Student: Which surface of the target, a phage tail assembly protein from Pseudomonadota, does this antibody Fv cover?

Target: MSTVPLSKPITAHGEETAELNFREPTTEDVMQIGVPQLLIPSADGESVGVEVRTKVVGQYIARLAAIPMSSVKQLSIKDFNACTGVVMGFFNGGAE

Starting design: VH: EVQLVESGGGLVQPGGSLRLSCAASGYTLSDYSIHWVRQAPGKGLEWIGGIWFEEGFKIFSPKFKGRFTISADTSKNTAYLQMNSLRAEDTAVYYCARGVGFLLLDYWGQGTLVTVSS VL: DIQMTQSPSSLSASVGDRVTITCRASSSIGSWLFHWYQQKPGKAPKLLIYSASFLYSGVPSRFSGSRSGTDFTLTISSLQPEDFATYYCQQFSKRITFGQGTKVEIK

Predicted complex (target, then binder):
């Protein structure tokens, strides 16, 4: 369980919410939502980029913090980026 | 039980070539990326390049592109580093490592020493 | 390319001390692209912390990682004799690069 304190509170389930608590994703979550990234090799073969799939990250925030997507949309960009870090961190799998 | 074992290091003259092997056991090689990292004596770690099997691409640091090539034989569960046009500054311990997620390298071999000297 | 500058290059500390090692990135990177490794003399590196702050399996809880802006910090809360090692940070923005290493020696 990872916690993200919010710099700007949101409304979730009819209540003011100042932090989000993230459970770890399950295999079922991944099968339903997909992975939040794409690996994009450069044409010259010298780099590989990680494209963050922001809509997928939003779906994981809603699922893992147990809030509606309407609440996710209330997040400030700063708070959304903090949540992105937590979500993306779960997808360094095999690190157990 | 996951293990990576490098082999094929040794003494080679400048301008020479050498092929290193990385034998994987305890898992299927093609399920994860494989990376080569070297360490010159008394120096830090230097990434050479990697191969991603499922995605089907290879990436090399610009320093090594054109001289070094990564390949694999999945039937032998083994990856290879082909090194050409070797120079004295290529003297190092060469590691292979398994890549996961955003390239955290979770398992490393013990390394094989390559010495380039006349 | 993103440059990783580790500090200090080396340090000496006593058993039980709190030790802090910093890597500074030349520009902003996501925490999920940043990892710490431990290397003992004559051995291969071992993964210590991934995604800036997650402990790898089997790593003692005295190790922790954090990020503030472009500064990534590895902390050993109470140094033990087995923590003699060189510590490397790693980033993966477009390709892997490592910091130059921090050697931790016991007084």
């Amino acid at each position: 369980m990872s916690t993200v304190p919010l710099s700007k509170p949101i409304t979730a389930h009819g209540e003011e919410t100042a932090e989000l608590n993230f459970r770890e994703p399950t295999t079922e979550d991944v099968m339903q939502i997909g992975v939040p990234q794409l690996l994009i090799p450069s044409a010259d073969g010298e780099s590989v980029g990680v494209e963050v799939r922001t809509k997928v990250v939003g779906q994981y925030i809603a699922r893992l913090a147990a809030i509606p997507m309407s609440s996710v949309k209330q997040l400030s960009i700063k708070d959304f980026n903090a949540c992105t870090g937590v979500v993306m961190g779960f997808f360094n799998g095999g690190a157990e | 039980e996951v293990q990576l074992v490098e082999s094929g290091g040794g003494l080679v003259q400048p301008g020479g070539s050498l092929r290193l092997s990385c034998a994987a056991s305890g898992y299927t090689l093609s399920d994860y990326s494989i990376h080569w990292v070297r360490q010159a004596p008394g120096k830090g770690l230097e990434w050479i390049g990697g191969i991603w099997f499922e995605e089907g691409f290879k990436i090399f640091s610009p320093k090594f592109k054109g001289r070094f090539t990564i390949s694999a034989d999945t039937s032998k569960n083994t990856a290879y580093l082909q090194m050409n046009s070797l120079r004295a500054e290529d003297t190092a311990v060469y590691y292979c490592a398994r890549g996961v997620g955003f390239l955290l390298l979770d398992y490393w071999g013990q390394g094989t020493l390559v010495t380039v000297s006349s | 390319d993103i440059q990783m500058t580790q500090s200090p290059s080396s340090l000496s500390a006593s058993v039980g001390d709190r030790v802090t090692i910093t890597c500074r990135a030349s520009s902003s990177i996501g925490s999920w692209l940043f990892h710490w490794y431990q290397q003992k003399p004559g051995k291969a590196p071992k993964l210590l912390i991934y995604s800036a702050s997650f402990l790898y399996s089997g790593v003692p809880s005295r190790f922790s990682g954090s990020r503030s802006g472009t500064d990534f910090t590895l902390t050993i809360s109470s140094l033990q004799p087995e923590d003699f090692a060189t510590y490397y940070c790693q980033q993966f923005s477009k390709r892997i690069t490592f910091g130059q290493g921090t050697k931790v020696e016991i007084k």

Tutor: It covers the strands and loop from target Gln37 to Val52, the helix from Thr84 to Asn92, and part of the tail beyond. All structures and binding outcomes here are computed predictions, not measurements. Numbering is sequential along each chain; binder residues carry VH or VL, and the others belong to the target.

Student: The starting design is the current lead, then. What does the first trial, VH F102L, do?

Tutor: Predicted binding is about unchanged, so the mutation is not kept. In CDR-H3, VH Phe102 rests against target Gln37, Val50, Met88, Phe91 and Asn92. Leucine gives up Met88 and Phe91 but retains the backbone hydrogen bond to Asn92, suggesting that the ring is dispensable.

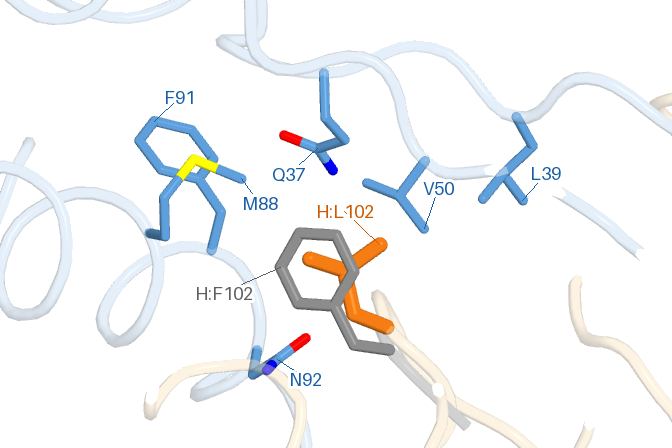
VH F102L, with the old side chain gray, the new one orange, and target residues including Gln37, Val50, Met88 and Asn92 blue. Only one of the repeated predictions is pictured each time, with dashes for its possible hydrogen bonds; the text goes by what most predictions agree on, which may be fewer bonds.

Student: What about VL S51L, in CDR-L2?

Tutor: It is predicted to bind worse. Serine's hydrogen bond to target Asn92 gives way to leucine packing against Met88. Although VL Phe54 gains contact with the helix, VL Trp32 loses its backbone bond to Asn92. The new packing apparently cannot replace those polar links.

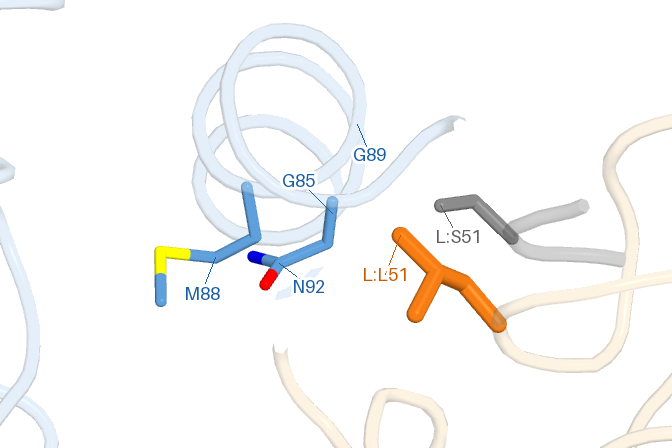
VL S51L beside target Gly85, Met88, Gly89 and Asn92.

Student: And VH E55D, in CDR-H2?

Tutor: The predicted effect is strongly negative. Glutamate only grazes target Leu39, and aspartate keeps the charge on a shorter side chain, yet the variant cannot be placed reliably on the target. The contacts don't explain this.

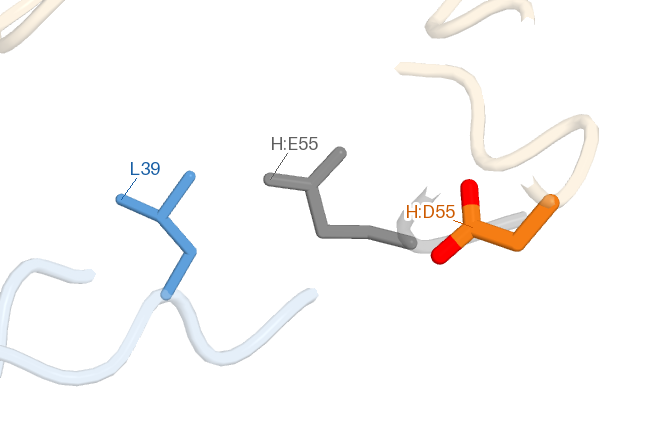
VH E55D, overlaid on the earlier design's pose, near target Leu39.

Student: How does VL S51K fare?

Tutor: By the model, it is far less likely to bind. There is no dependable structure to inspect, but a long, charged lysine may not fit where the small serine bonds to target Asn92.

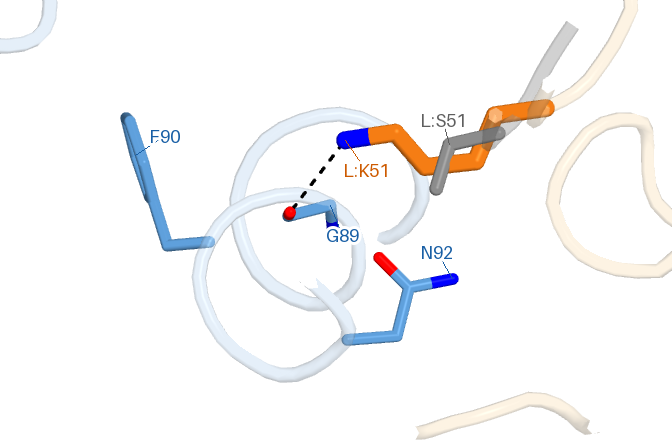
VL S51K with target Gly89, Phe90 and Asn92.

Student: What happens with VH V100R, in CDR-H3?

Tutor: This design is predicted to bind better and becomes the current lead. Valine hardly reaches target Asn92, whereas arginine hydrogen-bonds to its backbone. A longer side chain tipped with donors plausibly suits the end of a helix, where carbonyls often lack partners. The gain comes despite VH Phe102 losing contact with target Phe91.

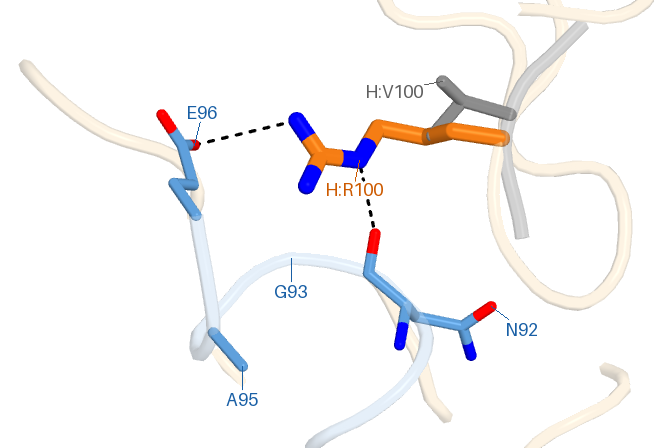
VH V100R near target Asn92, Gly93, Ala95 and Glu96.

Student: And VH L104R, in the same loop?

Tutor: The predicted effect is negative. Leucine lies against target Asn92; arginine keeps that contact, bonds to its backbone and also meets Gly93. Those additions don't account for the decline, though bulk or positive charge close to VH Arg100 might.

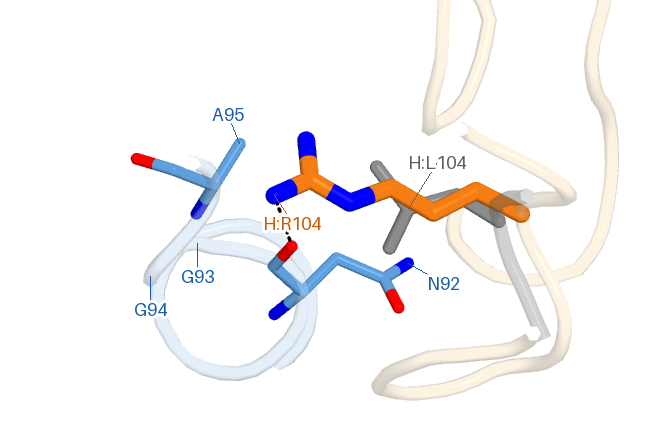
VH L104R alongside target Asn92 through Ala95.

Student: What does VL S51L do with VH Arg100 in place?

Tutor: It is predicted to bind far worse than the current lead. Leucine touches target Met88, Gly89 and Asn92, but both the serine's hydrogen bond and the VL Trp32 backbone bond to Asn92 disappear again. This site seems to need something small and polar.

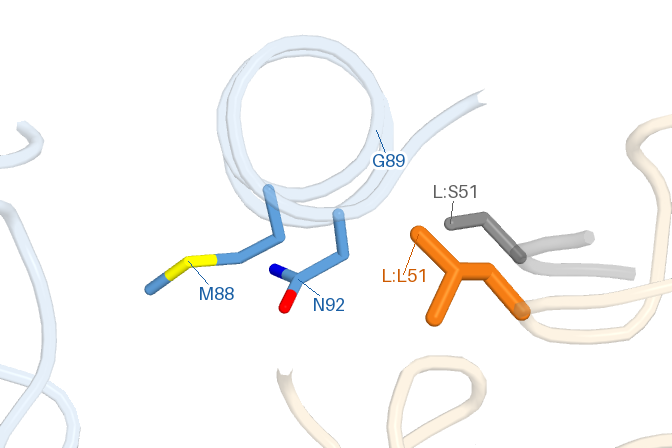
VL S51L with target Met88, Gly89 and Asn92.

Student: How about VH L104T?

Tutor: That makes binding more likely, by the model, and joins VH V100R in the current lead. Threonine preserves leucine's contact with target Asn92 and adds a hydrogen bond to its backbone. Elsewhere, VH Arg98 gains a salt bridge to target Glu96, though the like-charged VH Asp106 also comes near it and some VL packing on the strands is lost. Since arginine here also bonds to Asn92, threonine's compact, neutral form may be what matters.

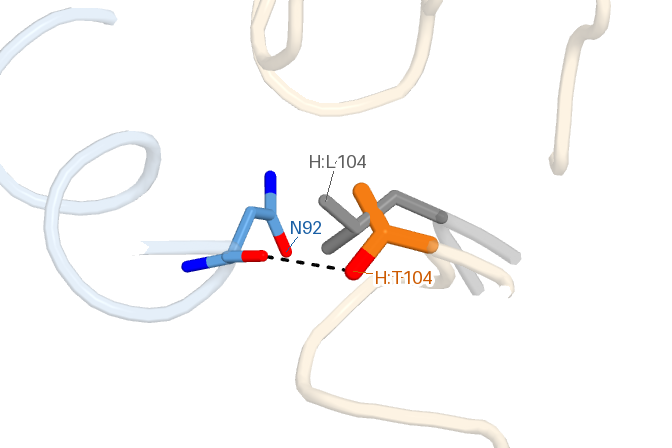
VH L104T next to target Asn92.

Student: What comes of VL S31P, in CDR-L1?

Tutor: The variant is predicted to bind worse. Serine brushes target Gly85, while proline makes no lasting contact. So faint a loss explains little; proline may instead constrain the backbone beside VL Trp32.

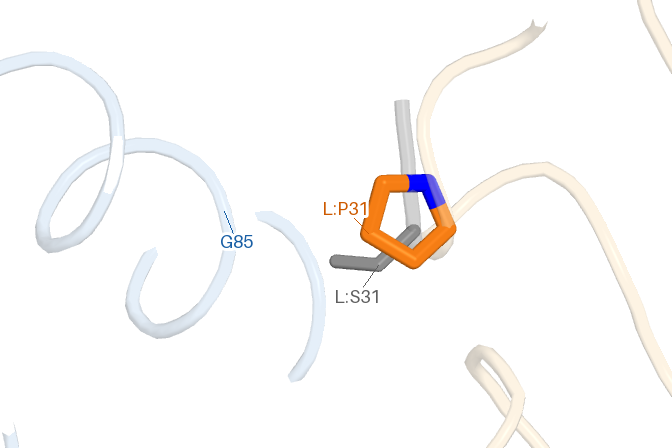
VL S31P near target Gly85.

Student: And VH G101P, in CDR-H3?

Tutor: Its predicted effect is large and negative. Glycine only skims target Phe91 and Asn92. Proline settles against Phe91, but VH Arg98 and VH Arg100 lose their salt bridges to Glu96, and VH Phe102 loses its backbone bond to Asn92. Glycine's flexibility probably lets its neighbors reach those partners.

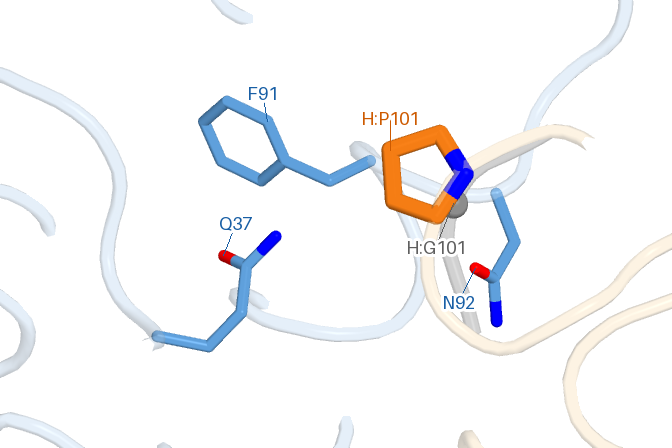
VH G101P with target Gln37, Phe91 and Asn92.

Student: What does VL R95T do in CDR-L3?

Tutor: The model makes it less likely to bind. Arginine hydrogen-bonds to the backbone of target Glu46. Threonine instead leans on Ser47, which VL Lys94 stops packing against. It is presumably too short to preserve arginine's bond.

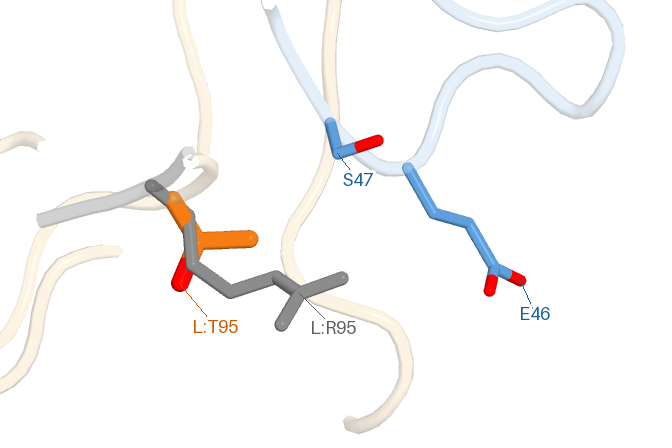
VL R95T beside target Glu46 and Ser47.

Student: How does VH F102T turn out?

Tutor: The predicted effect is positive, and the mutation enters the current lead. Threonine drops phenylalanine's packing on target Met88 and Asn92, keeps Gln37 and Val50, and supplements the backbone bond to Asn92 with a side-chain one. Packing also appears between VH Trp52 and target Leu39, VL Trp32 and Val52, and VL Phe92 and Val50. Leucine makes little difference in the starting design, so the hydroxyl or the still smaller size may be responsible.

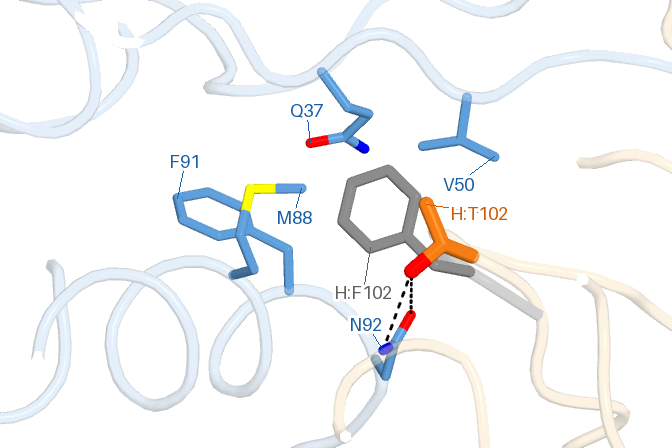
VH F102T among target Gln37, Val50, Met88, Phe91 and Asn92.

Student: What about the framework mutation VL Y50R?

Tutor: Binding becomes much less likely, by the model. Tyrosine covers target Asn92 and Gly93; arginine trades that for a hydrogen bond to the backbone of Gly89, while VL Ser51 loses its own bond there. VH Arg100 and VH Thr102 also lose packing. The flat ring appears to support this whole patch.

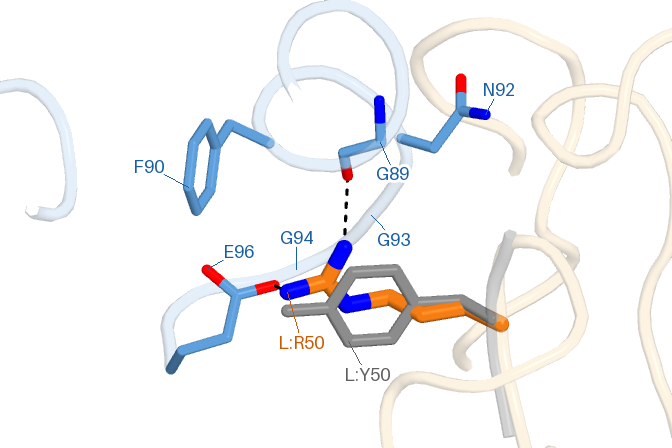
VL Y50R with target residues including Gly89, Asn92 and Gly93.

Student: And VH L103Y, in CDR-H3?

Tutor: It is predicted to bind worse. Leucine scarcely meets target Asn92, while tyrosine reaches Leu39, as VH Glu55 now does. However, VH Trp52 loses Leu39 and VH Thr102 loses Gln37, so the larger ring may displace useful packing.

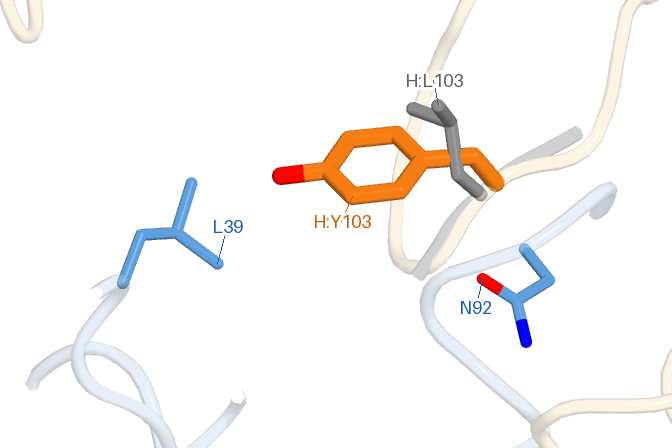
VH L103Y near target Leu39 and Asn92.

Student: What is the effect of VL L33G, in CDR-L1?

Tutor: The predicted effect is strongly negative. Leucine has only a marginal contact with target Val50, glycine has no stable one, and VL Trp32 loses Val52. Leucine may brace the loop and position that tryptophan, which flexible glycine would do poorly.

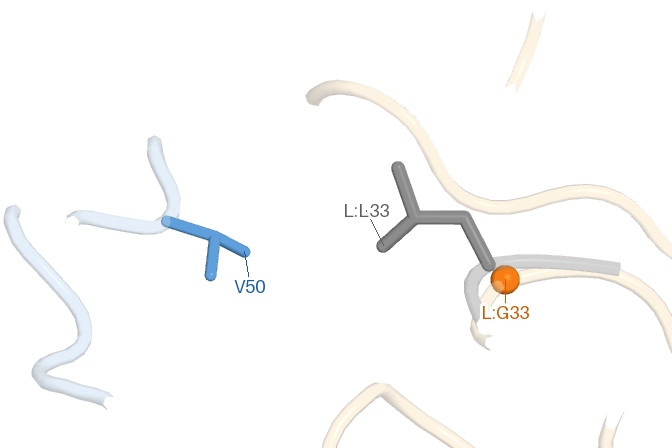
VL L33G beside target Val50.

Student: Which design comes out best overall?

Tutor: The one carrying VH V100R/F102T/L104T. It is predicted to bind far better than the start, with a confidently modelled interface.

Its sequence: VH: EVQLVESGGGLVQPGGSLRLSCAASGYTLSDYSIHWVRQAPGKGLEWIGGIWFEEGFKIFSPKFKGRFTISADTSKNTAYLQMNSLRAEDTAVYYCARGRGTLTLDYWGQGTLVTVSS VL: DIQMTQSPSSLSASVGDRVTITCRASSSIGSWLFHWYQQKPGKAPKLLIYSASFLYSGVPSRFSGSRSGTDFTLTISSLQPEDFATYYCQQFSKRITFGQGTKVEIK

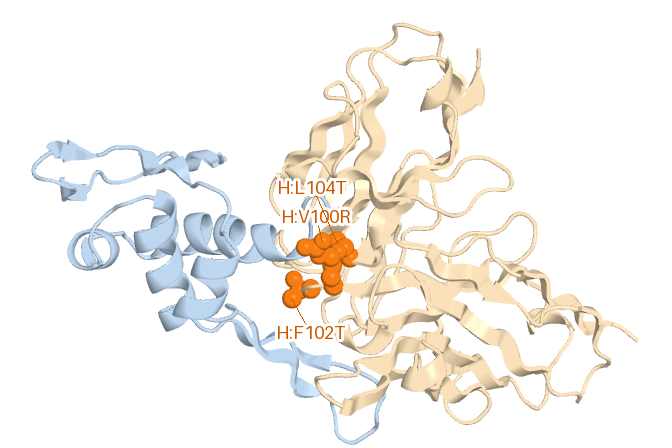
The final complex, with the target pale blue, the binder pale orange and the VH V100R/F102T/L104T side chains as orange spheres.

Student: So what does this target want from a binder?

Tutor: The predictions favor hydrogen bonds around target Asn92, supplied by small polar side chains at VH Thr102, VH Thr104 and VL Ser51. They also favor long, positive VH Arg98 and VH Arg100 facing target Glu96, and an aromatic VL Tyr50 over Asn92 and Gly93.

In the modelled complex, VH Trp52, VH Phe57, VL Trp32 and VL Phe92 cover the hydrophobic strands, and VH Lys65 pairs with target Glu46, though no trial varies them. VL Arg95 supplies the reach to that loop's backbone.

The predictions argue against larger side chains at VL Ser51 or VH Leu103, arginine in place of VH Thr104, and proline at VH Gly101 or VL Ser31. They also favor keeping VH Glu55 and VL Leu33, even though both hardly touch the target.